Q: An arginine on the target, the glutaredoxin-like protein C5orf63 homolog, meets two acidic side chains of a 65-residue minibinder. What surrounds it in this pair of sequences?

Target: MLWFQGKSLQIAKSSFGLLRNLSASNRALPVLTLFTKAPCPLCDEAKEVLQPYKDRFILQEVDITLPENSTWYERYKFDIPVFHLNGQFLMMHRVNTSKLEKQLRKLEQQVLATN

Starting binder: GDAEDAEEILLIASDDIREVIGTYQSMLREYQQKAADGQGSAEVEARIRYYKKKIAIHKRVLAAR

Predicted structure:
Amino acid sequence: MLWFQGKSLQIAKSSFGLLRNLSASNRALPVLTLFTKAPCPLCDEAKEVLQPYKDRFILQEVDITLPENSTWYERYKFDIPVFHLNGQFLMMHRVNTSKLEKQLRKLEQQVLATN
Amino acid sequence: GDAEDAEEILLIASDDIREVIGTYQSMLREYQQKAADGQGSAEVEARIRYYKKKIAIHKRVLAAR
């Protein structure tokens, strides 16, 4: 019953601090950070390409035009969309599904090896 | 700034840094061609400066390895 396609993180959060299996799943899933802005047609296209992978990571969006993100704006202003995986640069401009798949498999194997 | 950018780049594998350099070089050539073709603008010049800076800092990180 916890299958939610990533739509209701607030519902899971309001359901009690993410203590049970969802909390464990969040720690096990890598965080894919999308540096973006509004509007960004290339960012929208990238999210469509990412749809098949949505259960294999947590998507975090960072709007580089917000005042608190001015360092990211200066770093990436002509490069968006830019993606980090677990805080480390992965790819930019377009989703590279081969690189994403390789990195996701690597992290997933590391989780299996520690279990 | 440049120090913060270098620190971020240090976390990237060398093959990925080479790929990123190649991408910036391609973008640089595109915008330099625009300027040469009479399509220059403040934005074109800003992009040229940006890509040159990105190439230089990524190359510096790669060379230090």

A: That is target Arg75, which faces the binder's first helix. The second helix covers target Phe89, Met92 and Lys99, and the third lies against the target loop holding Phe78 and Asp79. Every structure and outcome here is computed, and none comes from an experiment.

Q: What happens with Glu4Met in the binder's first helix and Ile12Met in the following loop?

A: Predicted affinity increases, and this variant becomes the template, the design that further edits build on. Glu4 grazes target Thr71 and Arg75, and Met4 only Arg75. Met12 rests on target Phe89 as isoleucine does. Such similar contacts leave the gain unexplained.

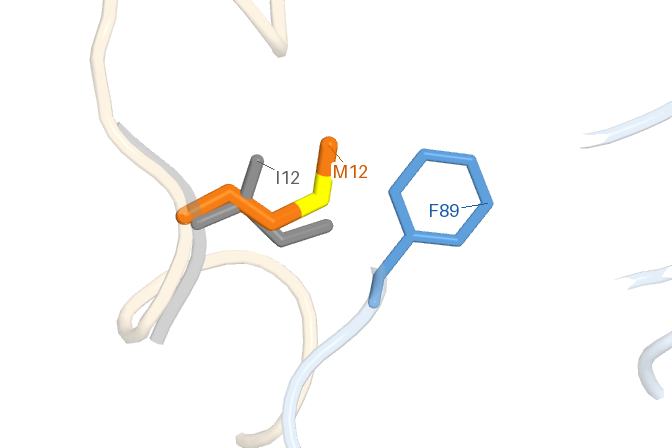
Ile12Met beside target Phe89, with the old side chain gray, the new one orange and target residues blue. Each close-up shows one of several predicted models, with close polar atoms joined by dashes; the description keeps to bonds found in a majority of the models.

Q: And Glu8Lys in the first helix with Glu19Lys in the second?

A: Computed binding goes down sharply. The glutamates' salt bridges to target Arg75 and Lys99 disappear: Lys8 merely lies against Arg75, and Lys19 finds no stable partner. Placing positive charges near positive charges probably hurts, though each edit's share is unknown.

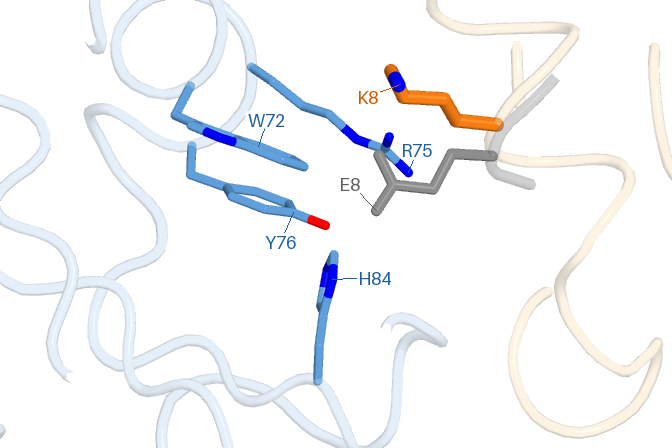
Glu8Lys with target Trp72, Arg75, Tyr76 and His84.

Q: What about Glu8Met alone?

A: It scores above the template and replaces it. Methionine gives up the salt bridge to target Arg75 and hydrogen bonds to Tyr76 and His84, settling against Trp72 and Arg75. Binder Ala46 also gains contact with target Phe78. Nonpolar packing apparently repays the lost polar bonds.

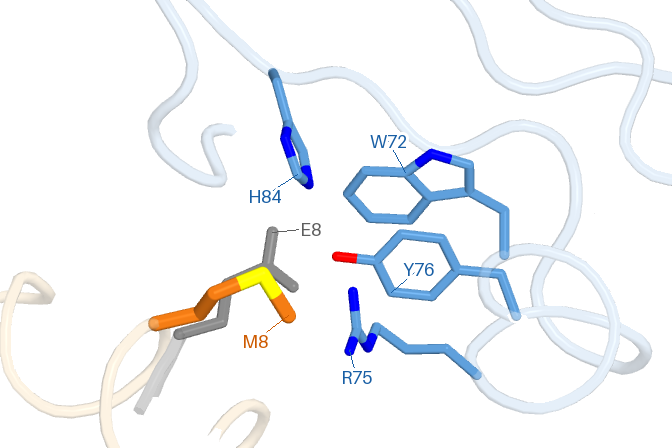
Glu8Met with target Trp72, Arg75, Tyr76 and His84.

Q: How do Arg47Val and Tyr50His fare in the third helix?

A: The predicted effect is negative. Val47 still meets target Phe78, and His50 keeps Phe78 and the hydrogen bond to Asp79. However, tyrosine's contact with target Lys77 and its bond to the Arg75 backbone are gone. New contacts from binder Glu19 and Tyr51 seem not to compensate.

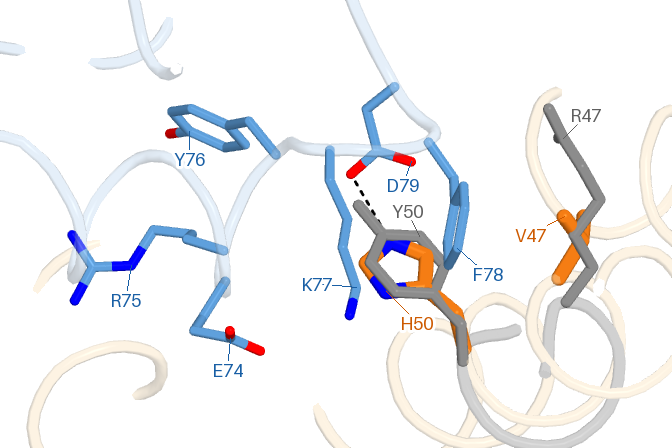
Tyr50His and Arg47Val along target Glu74 to Asp79.

Q: What of Tyr24Arg, in the second helix, together with Tyr50Ile?

A: Predicted affinity decreases steeply. Arg24 forms a salt bridge with target Asp79, replacing tyrosine's hydrogen bond and its packing against Asp79 and Met92. Ile50 retains only target Phe78. Despite some new contacts elsewhere, a charge pair looks like a poor trade for two aromatic rings.

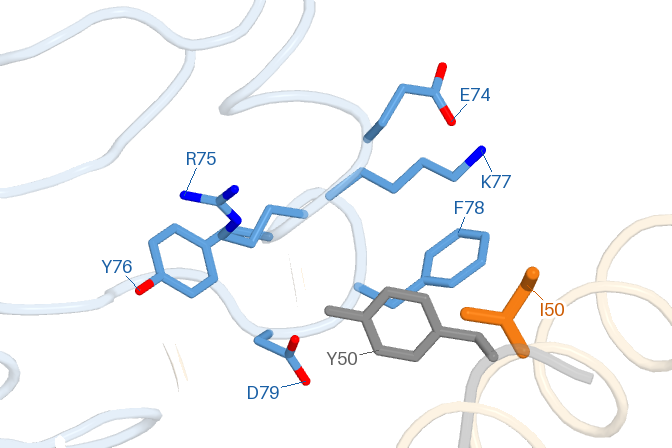
Tyr50Ile along target Glu74 to Asp79.

Q: Suppose the third helix takes Ala46Trp and Lys54Leu?

A: That variant scores far below the template. Beforehand, Ala46 touches target Phe78 and Lys54 donates a hydrogen bond to the Arg75 backbone. Afterwards the binder cannot be placed reliably, so crowding by tryptophan and loss of that bond are only possible causes.

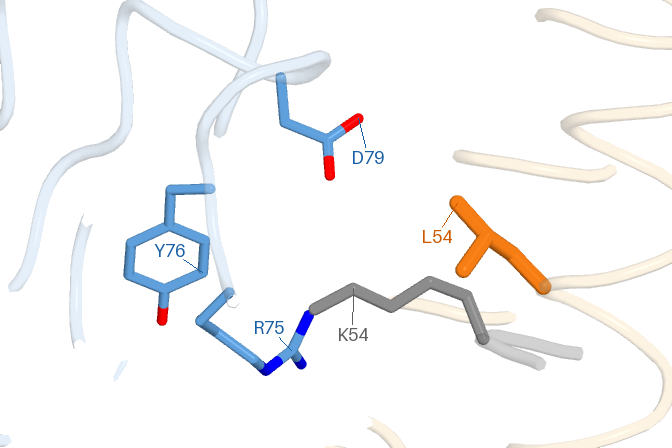
Lys54Leu with target Arg75, Tyr76 and Asp79.

Q: What does Arg47Phe do by itself?

A: Computed binding goes down. Both side chains lie against target Phe78, so the contacts offer no clear reason. Pairing two aromatic rings does not guarantee a better fit than arginine's long, flexible chain provides.

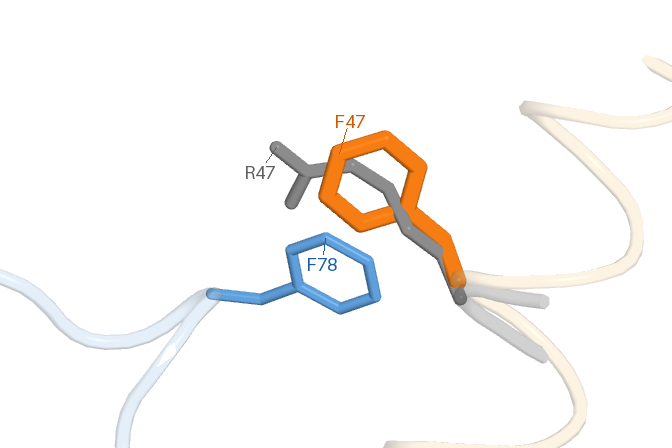
Arg47Phe beside target Phe78.

Q: And Tyr51Gln, one turn along that helix?

A: Its predicted effect is negative. Tyr51 only brushes target Phe78, but glutamine makes no lasting contact, and binder Ala46 loses Phe78 too. The ring may help position this helix against the target loop.

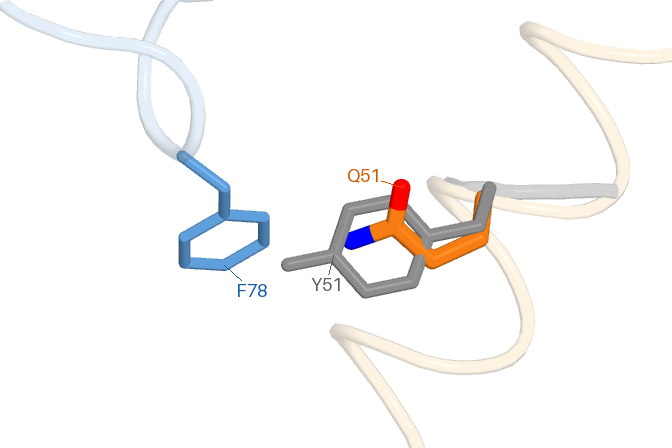
Tyr51Gln beside target Phe78.

Q: How does Arg47Gly compare with the template?

A: It scores far below. Without a side chain, position 47 hardly reaches target Phe78, although binder Tyr51 now packs there. Glycine also tends to destabilize helices, which may help explain why it costs more than phenylalanine.

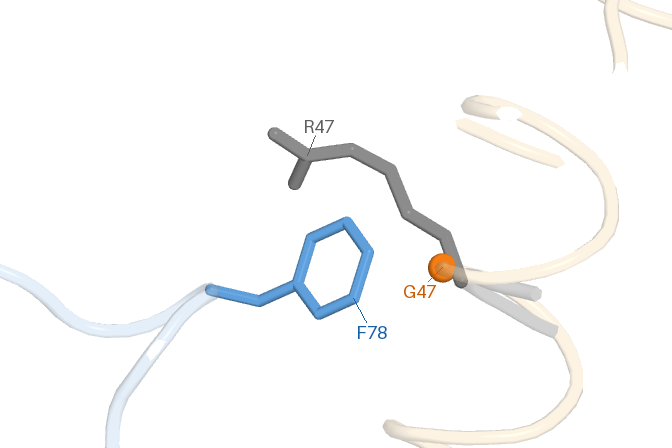
Arg47Gly beside target Phe78.

Q: Back in the first helix, what follows from Asp5Lys?

A: Predicted affinity decreases greatly. Asp5 lies against target Arg75 and forms a salt bridge with it, whereas lysine touches Glu74 instead. Packing is also lost between binder Leu11 and target Gln88, and between binder Ala46 and target Phe78. Repulsion from Arg75 is a plausible cause.

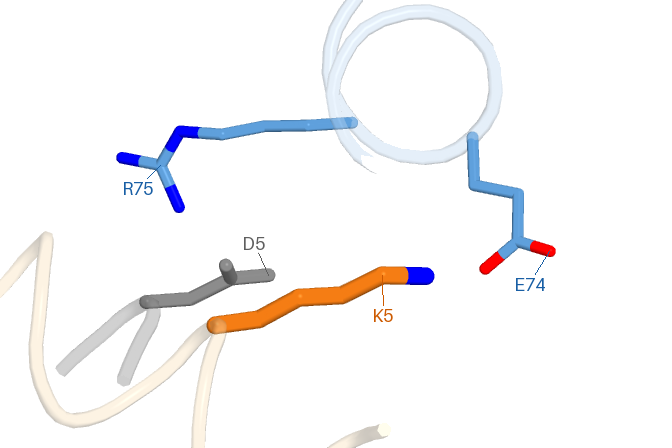
Asp5Lys with target Glu74 and Arg75.

Q: What if Leu11Ala, in the first helix, accompanies Tyr50Phe?

A: Computed binding is essentially unchanged, and the template stays. Ala11 preserves leucine's backbone hydrogen bond and packing with target Gln88. Phe50 loses tyrosine's hydrogen bonds but covers target Arg75, Lys77, Phe78 and Asp79, suggesting that the ring matters more than its hydroxyl.

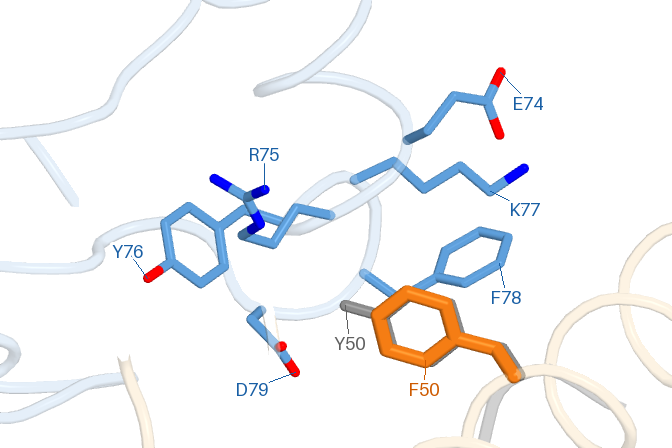
Tyr50Phe along target Glu74 to Asp79.

Q: What is the effect of Tyr24Ile?

A: The predicted effect is strongly negative. Tyrosine spans target Asp79 and Met92, hydrogen bonding to the former, while the shorter isoleucine only skims Met92. Binder Thr23 and Ala46 lose their packing as well. Binder Lys54 gains a salt bridge to Asp79 and Tyr51 leans on target Phe78, but these apparently cannot replace tyrosine's reach.

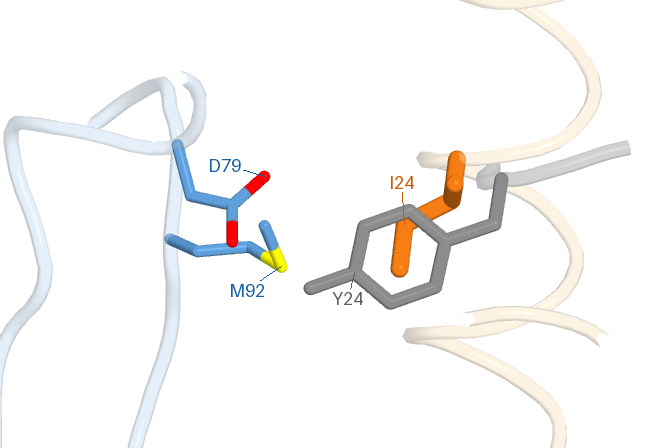
Tyr24Ile with target Asp79 and Met92.

Q: And Leu11Ser?

A: This one scores below the template. Serine still touches target Gln88, but the backbone hydrogen bond kept by both leucine and alanine is missing. Serine favors helices less than either, so it may unsettle the local backbone.

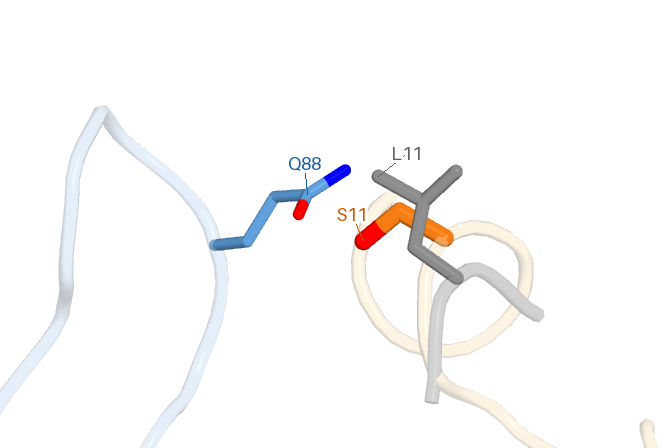
Leu11Ser beside target Gln88.

Q: What comes of pairing Asp5Glu with Met8Asp?

A: Computed binding goes up, and both edits enter the template. The salt bridge to target Arg75 moves from binder position 5 to Asp8, while Glu5 stays against the arginine and methionine's contact with target Trp72 is lost. This arrangement of acids may fit Arg75 better, but neither edit can be credited alone.

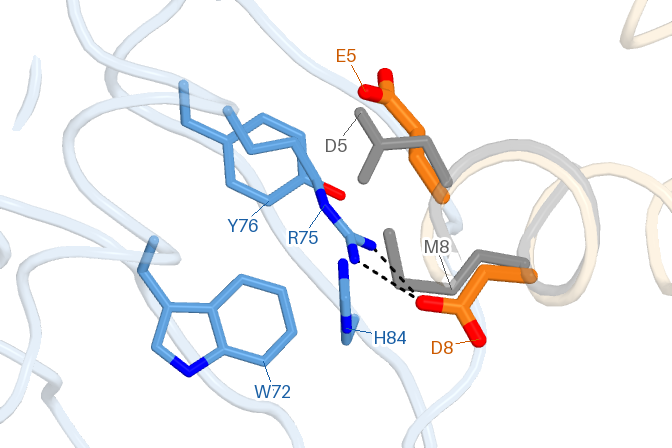
Met8Asp and Asp5Glu with target Trp72, Arg75, Tyr76 and His84.

Q: On that template, what does Asp8Trp do?

A: Predicted affinity decreases markedly. Tryptophan exchanges the salt bridge for packing against target Trp72 and Arg75, while binder Glu5 and Leu11 lose their packing on target Arg75 and Gln88. Methionine does well with the same partners when Asp5 supplies a bridge, so the trouble may be bulk, an unpaired arginine, or both.

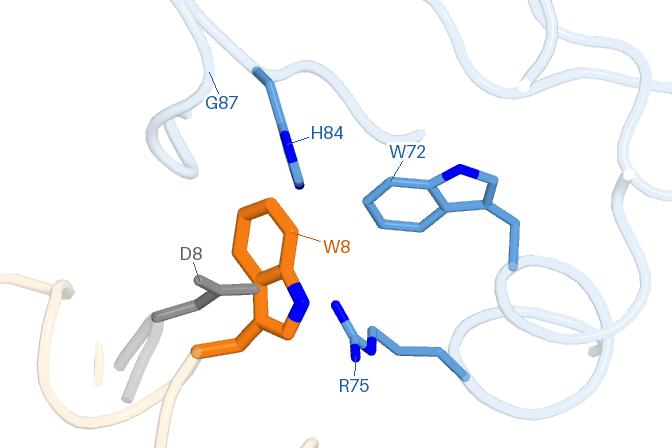
Asp8Trp with target Trp72, Arg75, His84 and Gly87.

Q: How about Tyr50Trp?

A: Computed binding goes down. Tryptophan keeps target Phe78 and Asp79, but touches Tyr76 in place of Arg75 and Lys77. A hydrogen bond to the target's Glu74 backbone replaces those to the Arg75 backbone and Asp79. The larger ring seems to fit this loop less well.

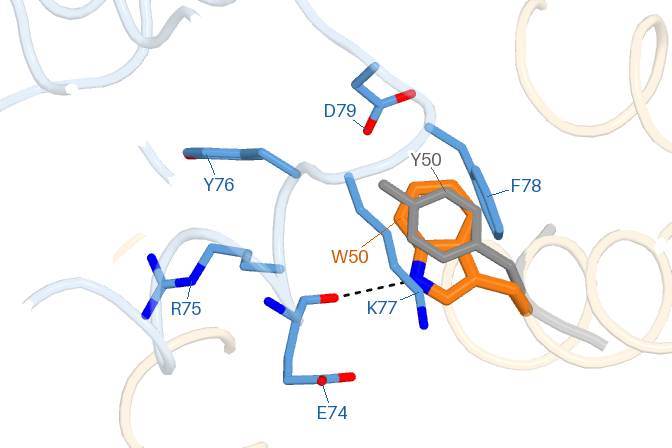
Tyr50Trp along target Glu74 to Asp79.

Q: Which design comes out best overall?

A: The template carrying Glu4Met, Asp5Glu, Glu8Asp and Ile12Met relative to the start. It scores far above the starting binder, and its interface is modelled with confidence.

Final binder: GDAMEAEDILLMASDDIREVIGTYQSMLREYQQKAADGQGSAEVEARIRYYKKKIAIHKRVLAAR

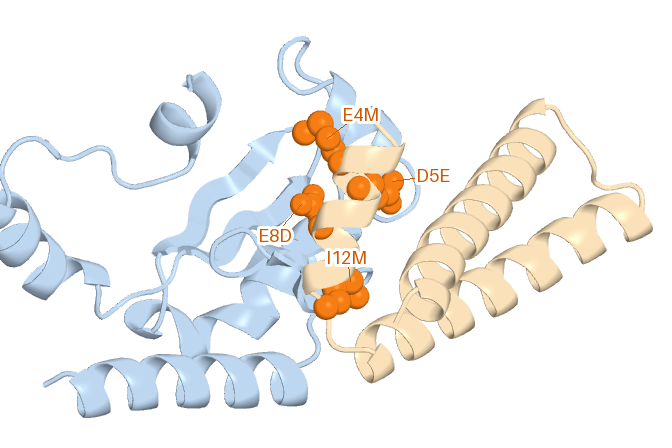
The whole final complex, with the target pale blue, the binder pale orange and side chains that differ from the start as orange spheres.

Q: So what does this target want from a binder?

A: The predictions favor an acidic partner for target Arg75, best supplied here by Asp8 alongside Glu5. They also favor Tyr24 spanning target Asp79 and Met92, and a six-membered ring at binder position 50, tyrosine or probably phenylalanine. Around target Phe78, they prefer Arg47 and Tyr51 to the alternatives tried. Position 11 appears to need a helix-friendly residue that preserves its backbone bond to target Gln88.

In the best model, binder Met12, Val20 and Thr23 cover the nonpolar patch of target Phe89 and Met92, and binder Asp16 and Glu19 pair with target Lys99, though no variant isolates their contributions. The predictions disfavor lysine facing the target's positive charges, tryptophan at 8 or 50, glycine at 47, serine at 11, Ala46Trp combined with Lys54Leu, and loss of the ring at 24.